Side-chain edits in a minibinder against a bacterial ester cyclase

Target, bacterial ester cyclase: MANIEENKKLARDFFEQIWNQGDESAIDKFIAENASGNDPKFGVGRQSFRIAWRAWRKAFPDIHFAVQEIIAEGDTVVTRWHLTGTHLGEYLGKQATGVKVSVDGVSIDRIENNMVTSGFDAWDSLGFREQIGLIPKI

Starting minibinder, 76 residues: SNLQEAIEAITFTDFLLSKFQAQLKDLSPKEVKESAEEIKKAVEVNKNATKDPKIKKHYEDFSKKIDKKLEEYLNQ

The binder lays two helices across a site made of target helices and loops. On helix 1, binder Glu8, Thr11 and Phe12 gather around target Pro40, binder Phe15 reaches toward target Ala52 and Leu92, and binder Leu16 and Lys19 rest against target Ile51. On helix 2, binder Glu38 forms a salt bridge with target Arg54, binder Ala42 faces target Gln47 and Ser48, and binder Val45, Asn46 and Ala49 cover target Val44.

Every structure and every effect on binding described here is computed, not measured. Each candidate is compared with the parent sequence, meaning the best design up to that point.

1. Isoleucine in place of binder Thr11 makes predicted affinity fall sharply. The threonine lies against target Pro40, whereas the candidate cannot be placed reliably on the target, so there are no new contacts to inspect. Isoleucine keeps threonine's branched shape but is larger and lacks the hydroxyl, and either difference could be responsible.

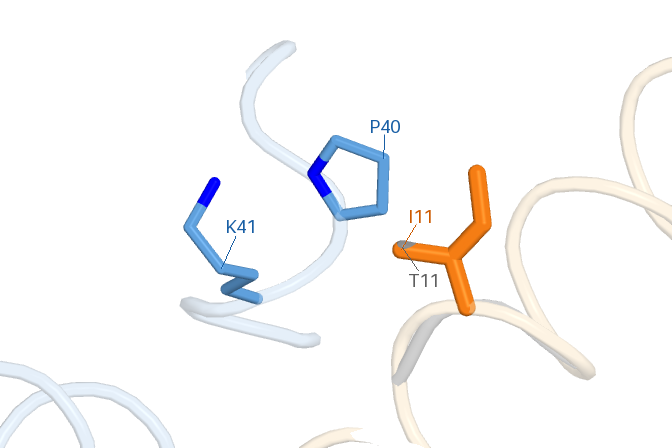
Isoleucine (orange) in place of binder Thr11 (gray), laid onto the parent's pose, with target Pro40 and Lys41 in blue. Throughout, dashed lines are the polar contacts of just the one model drawn; a bond that most other predictions lack is treated as absent in the text.

2. Tyrosine in place of binder Phe12 is strongly disfavored by the calculation. The parent's ring nestles among target Pro40, Lys41, Gly43 and Ser48, and with tyrosine no dependable complex emerges. The only addition is a hydroxyl at the ring's tip, which suggests that this spot lacks either the room or a hydrogen-bond partner for it.

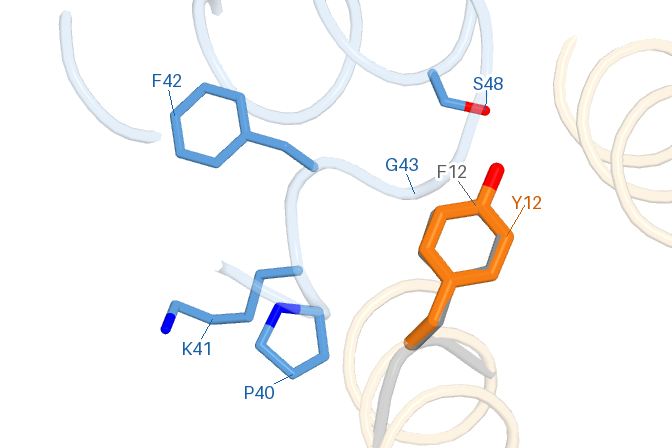
Tyrosine in place of binder Phe12, overlaid on the parent's pose near target Pro40, Lys41, Gly43 and Ser48.

3. Glycine in place of binder Ile39 is predicted to be very damaging. The isoleucine only grazes target Ile51, yet without it the binder's position becomes uncertain. So slight a contact does not explain the loss. A likelier cause lies within the binder, since glycine favors helices poorly and removes a side chain that may help hold the fold together.

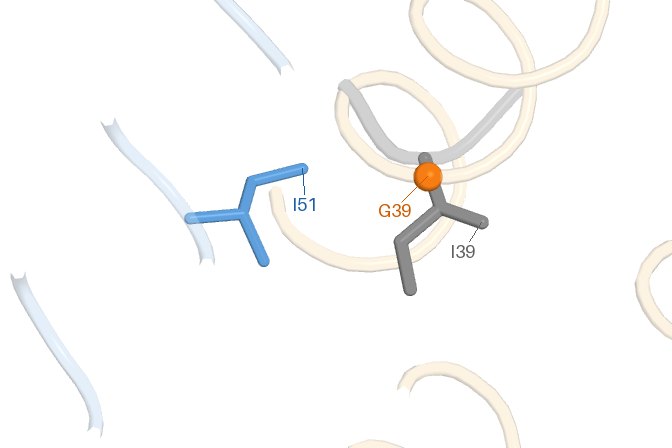
Glycine in place of binder Ile39, superimposed on the parent's pose beside target Ile51.

4. With glutamine in place of binder Phe12, predicted affinity falls steeply. No trustworthy arrangement replaces the ring's contacts around target Pro40 and Gly43. Glutamine is flexible and polar, and probably cannot supply the flat, nonpolar face that phenylalanine presents to this stretch of the target.

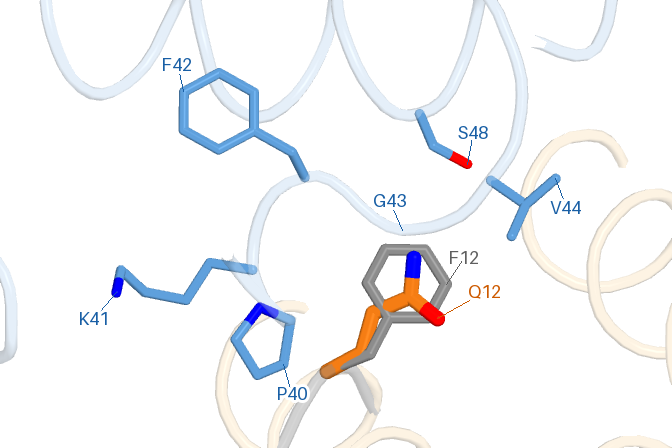
Glutamine in place of binder Phe12, laid onto the parent's pose among target Pro40, Lys41, Gly43, Val44 and Ser48.

5. Tryptophan in place of binder Phe12 is predicted to impair binding severely. The candidate keeps an aromatic ring for the space between target Pro40 and Ser48, but finds no convincing fit. Taken with tyrosine and glutamine, this suggests that the position needs both the size and the nonpolar character of phenylalanine. The starting design remains the parent sequence.

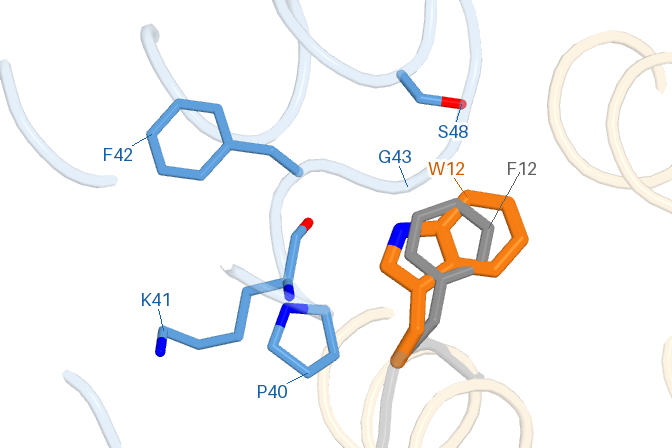
Tryptophan in place of binder Phe12, overlaid on the parent's pose with target Pro40, Lys41, Phe42, Gly43 and Ser48.

6. With phenylalanine in place of binder Glu8, predicted affinity rises. The glutamate touches target Pro40, and the ring keeps that contact while extending to target Gly43, although binder Phe12 loses its contact with target Lys41. The gain may come from broader packing, or from removing a negative charge near target Asp39. Phe8 joins the parent sequence.

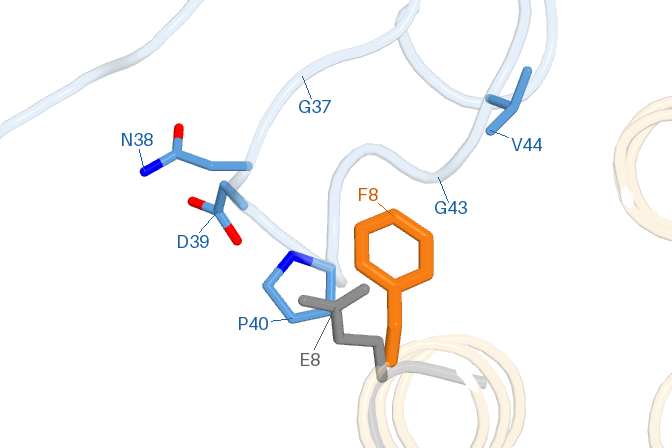
Phenylalanine in place of binder Glu8, with target Asp39, Pro40, Gly43 and Val44.

7. Arginine in place of binder Val45 is heavily disfavored by the calculation. The valine makes a compact hydrophobic contact with target Val44, while the arginine candidate has no well-defined placement. A long, charged side chain is plausibly hard to fit and to keep solvated where helix 2 meets this loop. Val45 stays.

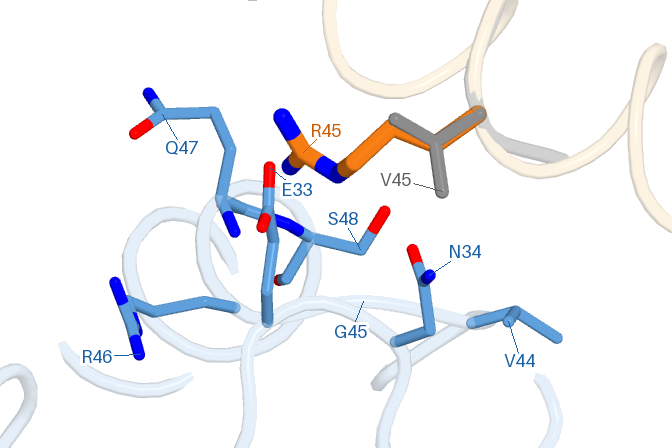
Arginine in place of binder Val45, superimposed on the parent's pose near target Val44, Arg46, Gln47 and Ser48.

8. Glutamate in place of binder Lys41 is predicted to be advantageous. The lysine has no persistent contact with the target, and the glutamate only brushes target Gln47. Elsewhere, binder Phe8 picks up a contact with target Val44. These small changes do not clearly explain the gain, though reversing the charge may suit the local electrostatics or steady the binder's lysine-rich helix. Glu41 is carried forward.

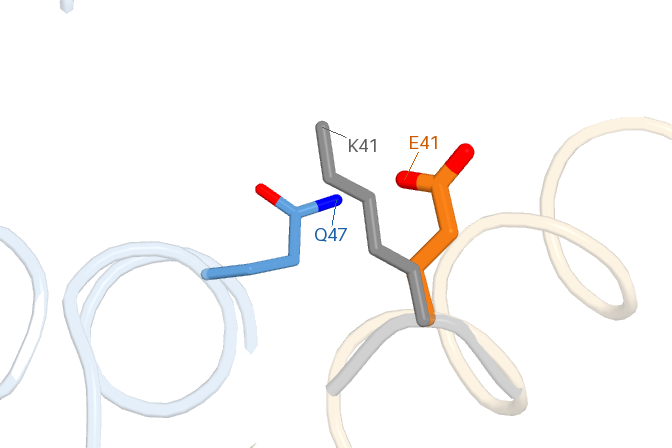
Glutamate in place of binder Lys41, beside target Gln47.

9. Alanine in place of binder Leu16 brings a large fall in predicted affinity. Leucine presses against target Ile51, and once it is cut back to a methyl group the complex is no longer modelled with confidence. Alanine suits a helix well, so lost hydrophobic packing is a more likely cause than a disturbed backbone. The parent sequence keeps Leu16.

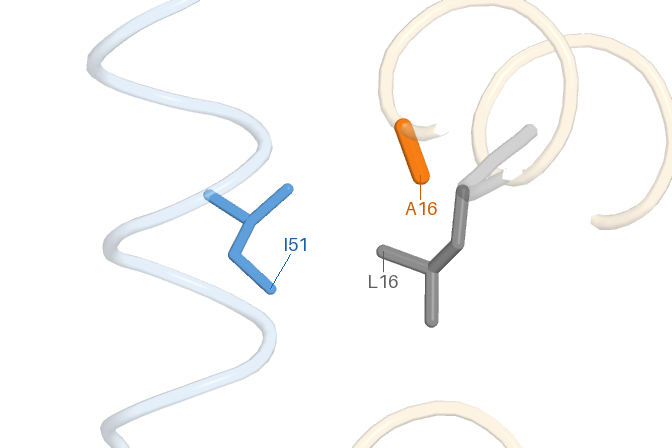
Alanine in place of binder Leu16, next to target Ile51.

10. Valine in place of binder Lys19 is predicted to improve binding greatly. The lysine leans on target Ile51, whereas the valine only skims target Ile51 and Ala55. The firmer new contacts appear elsewhere on helix 1: binder Phe15 meets target Tyr91, binder Ala22 settles against target Glu90, and binder Lys25 forms a salt bridge with that same glutamate. A short, uncharged side chain may let the helix sit closer to this target loop. Val19 enters the parent sequence alongside Phe8 and Glu41.

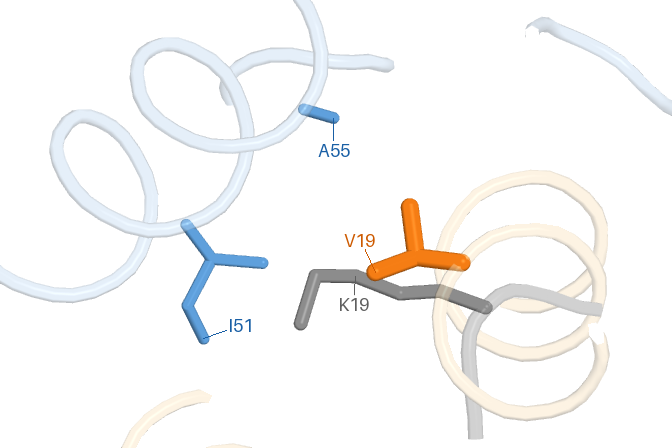
Valine in place of binder Lys19, with target Ile51 and Ala55.

11. Methionine in place of binder Ala42 is predicted to be highly damaging. Alanine sits against target Gln47 and Ser48, and methionine retains both while also reaching target Ile51, so the contacts alone do not account for the result. The longer side chain may crowd a place where helix 2 approaches the target closely. Ala42 is retained.

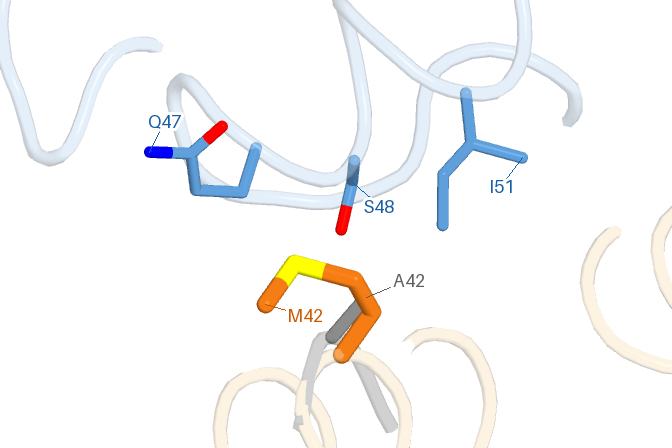
Methionine in place of binder Ala42, facing target Gln47, Ser48 and Ile51.

12. Valine in place of binder Thr11 leaves predicted affinity essentially unchanged. The two residues are close in size and shape, and both lie against target Pro40. The hydroxyl therefore seems dispensable, which points to bulk as the trouble with isoleucine, although that edit was made on an earlier parent. Thr11 stays.

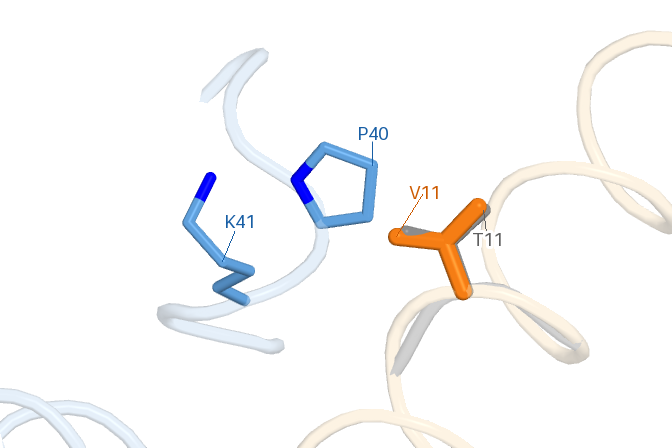
Valine in place of binder Thr11, near target Pro40 and Lys41.

13. Tyrosine in place of binder Phe8 is predicted to be tolerated, with no clear gain. The ring still covers target Pro40 and Gly43, and the tyrosine adds hydrogen bonds to the backbone of target Gly37 and Gly43. These bonds may do little more than repay the cost of taking the polar groups out of water. The parent sequence is unchanged.

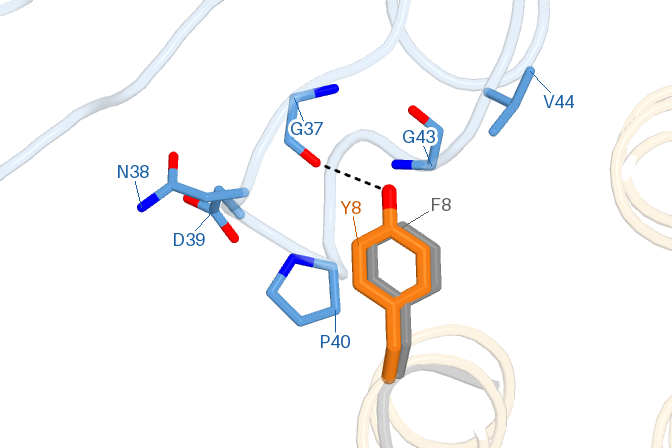
Tyrosine in place of binder Phe8, with target Gly37, Pro40 and Gly43.

14. With glutamate in place of binder Phe15, predicted affinity falls a long way. The ring spans target Lys41, Ala52, Tyr91 and Leu92, of which glutamate keeps only Lys41. Binder Ala22 also parts from target Glu90. The phenylalanine appears to anchor helix 1 on a largely hydrophobic patch, where a carboxylate would be costly to bury. The edit is dropped.

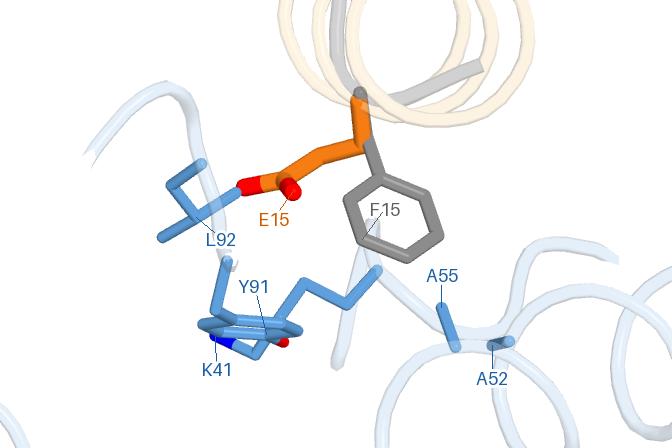
Glutamate in place of binder Phe15, among target Lys41, Ala52, Ala55, Tyr91 and Leu92.

15. Glutamine in place of binder Ala22 is neither favored nor disfavored by the calculation. Like alanine, it rests against target Glu90, and its extra length brings no new partner. The position probably lies at the rim of the interface, where a longer side chain can extend into solvent. Ala22 remains.

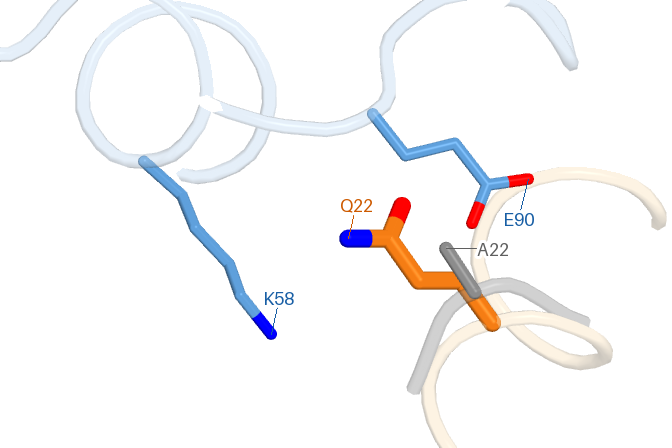
Glutamine in place of binder Ala22, near target Lys58 and Glu90.

16. Serine in place of binder Ala22 has little effect on predicted affinity. A hydrogen bond to target Glu90 replaces alanine's simple packing against it. Water competes well for hydrogen bonds at an exposed edge, which may be why the exchange comes out even. The edit is not carried forward.

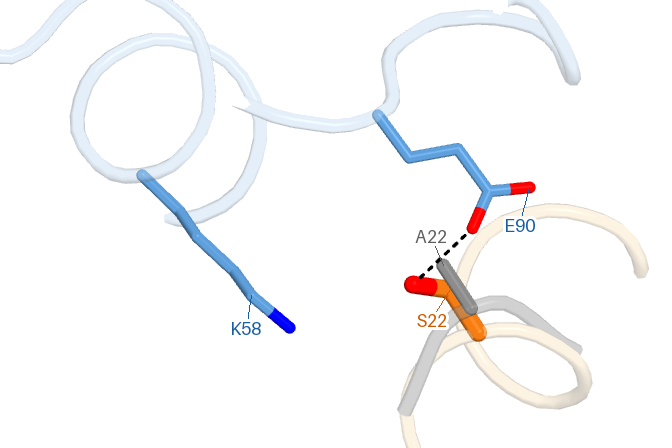
Serine in place of binder Ala22, with target Lys58 and Glu90.

17. Lysine in place of binder Phe8 is predicted to be tolerated, about level with the parent sequence. Lysine keeps the contact with target Pro40, gives up target Gly43 and hydrogen-bonds to the backbone of target Gly37, while binder Phe12 regains target Lys41. Since phenylalanine, tyrosine and lysine fare alike, the earlier gain here may owe more to removing glutamate than to adding a ring. Phe8 is kept.

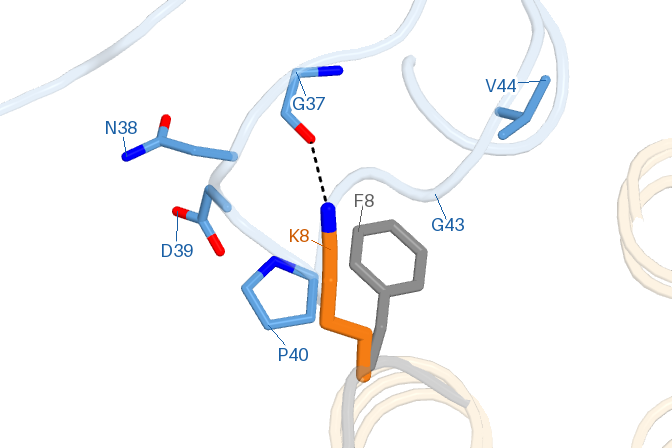
Lysine in place of binder Phe8, beside target Gly37, Asp39, Pro40 and Gly43.

The best design overall is candidate 10: SNLQEAIFAITFTDFLLSVFQAQLKDLSPKEVKESAEEIKEAVEVNKNATKDPKIKKHYEDFSKKIDKKLEEYLNQ

It carries phenylalanine in place of Glu8, valine in place of Lys19 and glutamate in place of Lys41, and its predicted affinity is far above that of the start. The interface is modelled with confidence and includes a salt bridge from binder Asp26 to target Lys58.

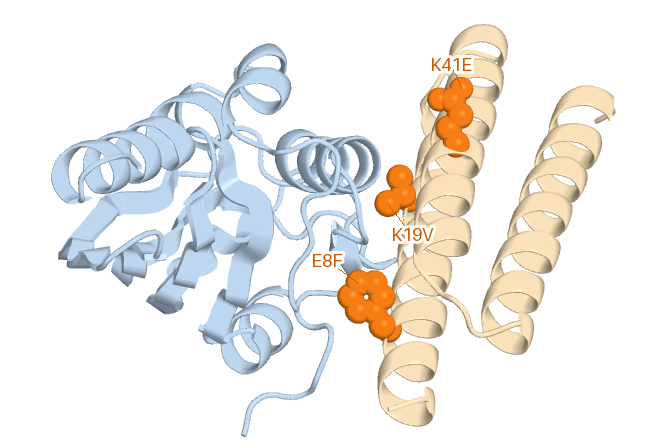
The whole final complex, with the target pale blue, the binder pale orange and the side chains that differ from the start as orange spheres.

The predictions favor a binder with a closely fitted hydrophobic face on helix 1: Phe12 against target Pro40, Gly43 and Ser48, Phe15 against target Lys41, Ala52, Tyr91 and Leu92, and Leu16 against target Ile51. Beside these, they favor a small branched residue, threonine or valine, at binder position 11 and valine over lysine at 19. Binder position 8 accepts phenylalanine, tyrosine or lysine, and position 22 accepts alanine, serine or glutamine.

On binder helix 2, the calculation favors glutamate over lysine at 41 and keeping Ile39, the small Ala42 and the nonpolar Val45. The modelled interface also has salt bridges from binder Lys25, Asp26 and Glu38 to target Glu90, Lys58 and Arg54, respectively, and hydrogen bonds from binder Asn46 to target Ser48 and the backbone of target Val44, though no candidate edits those binder residues.

The changes predicted to be damaging in the binder are a larger or more polar side chain at 12, extra bulk at 11 or 42, glutamate at 8 or 15, arginine at 45, and trimming Leu16 to alanine or Ile39 to glycine.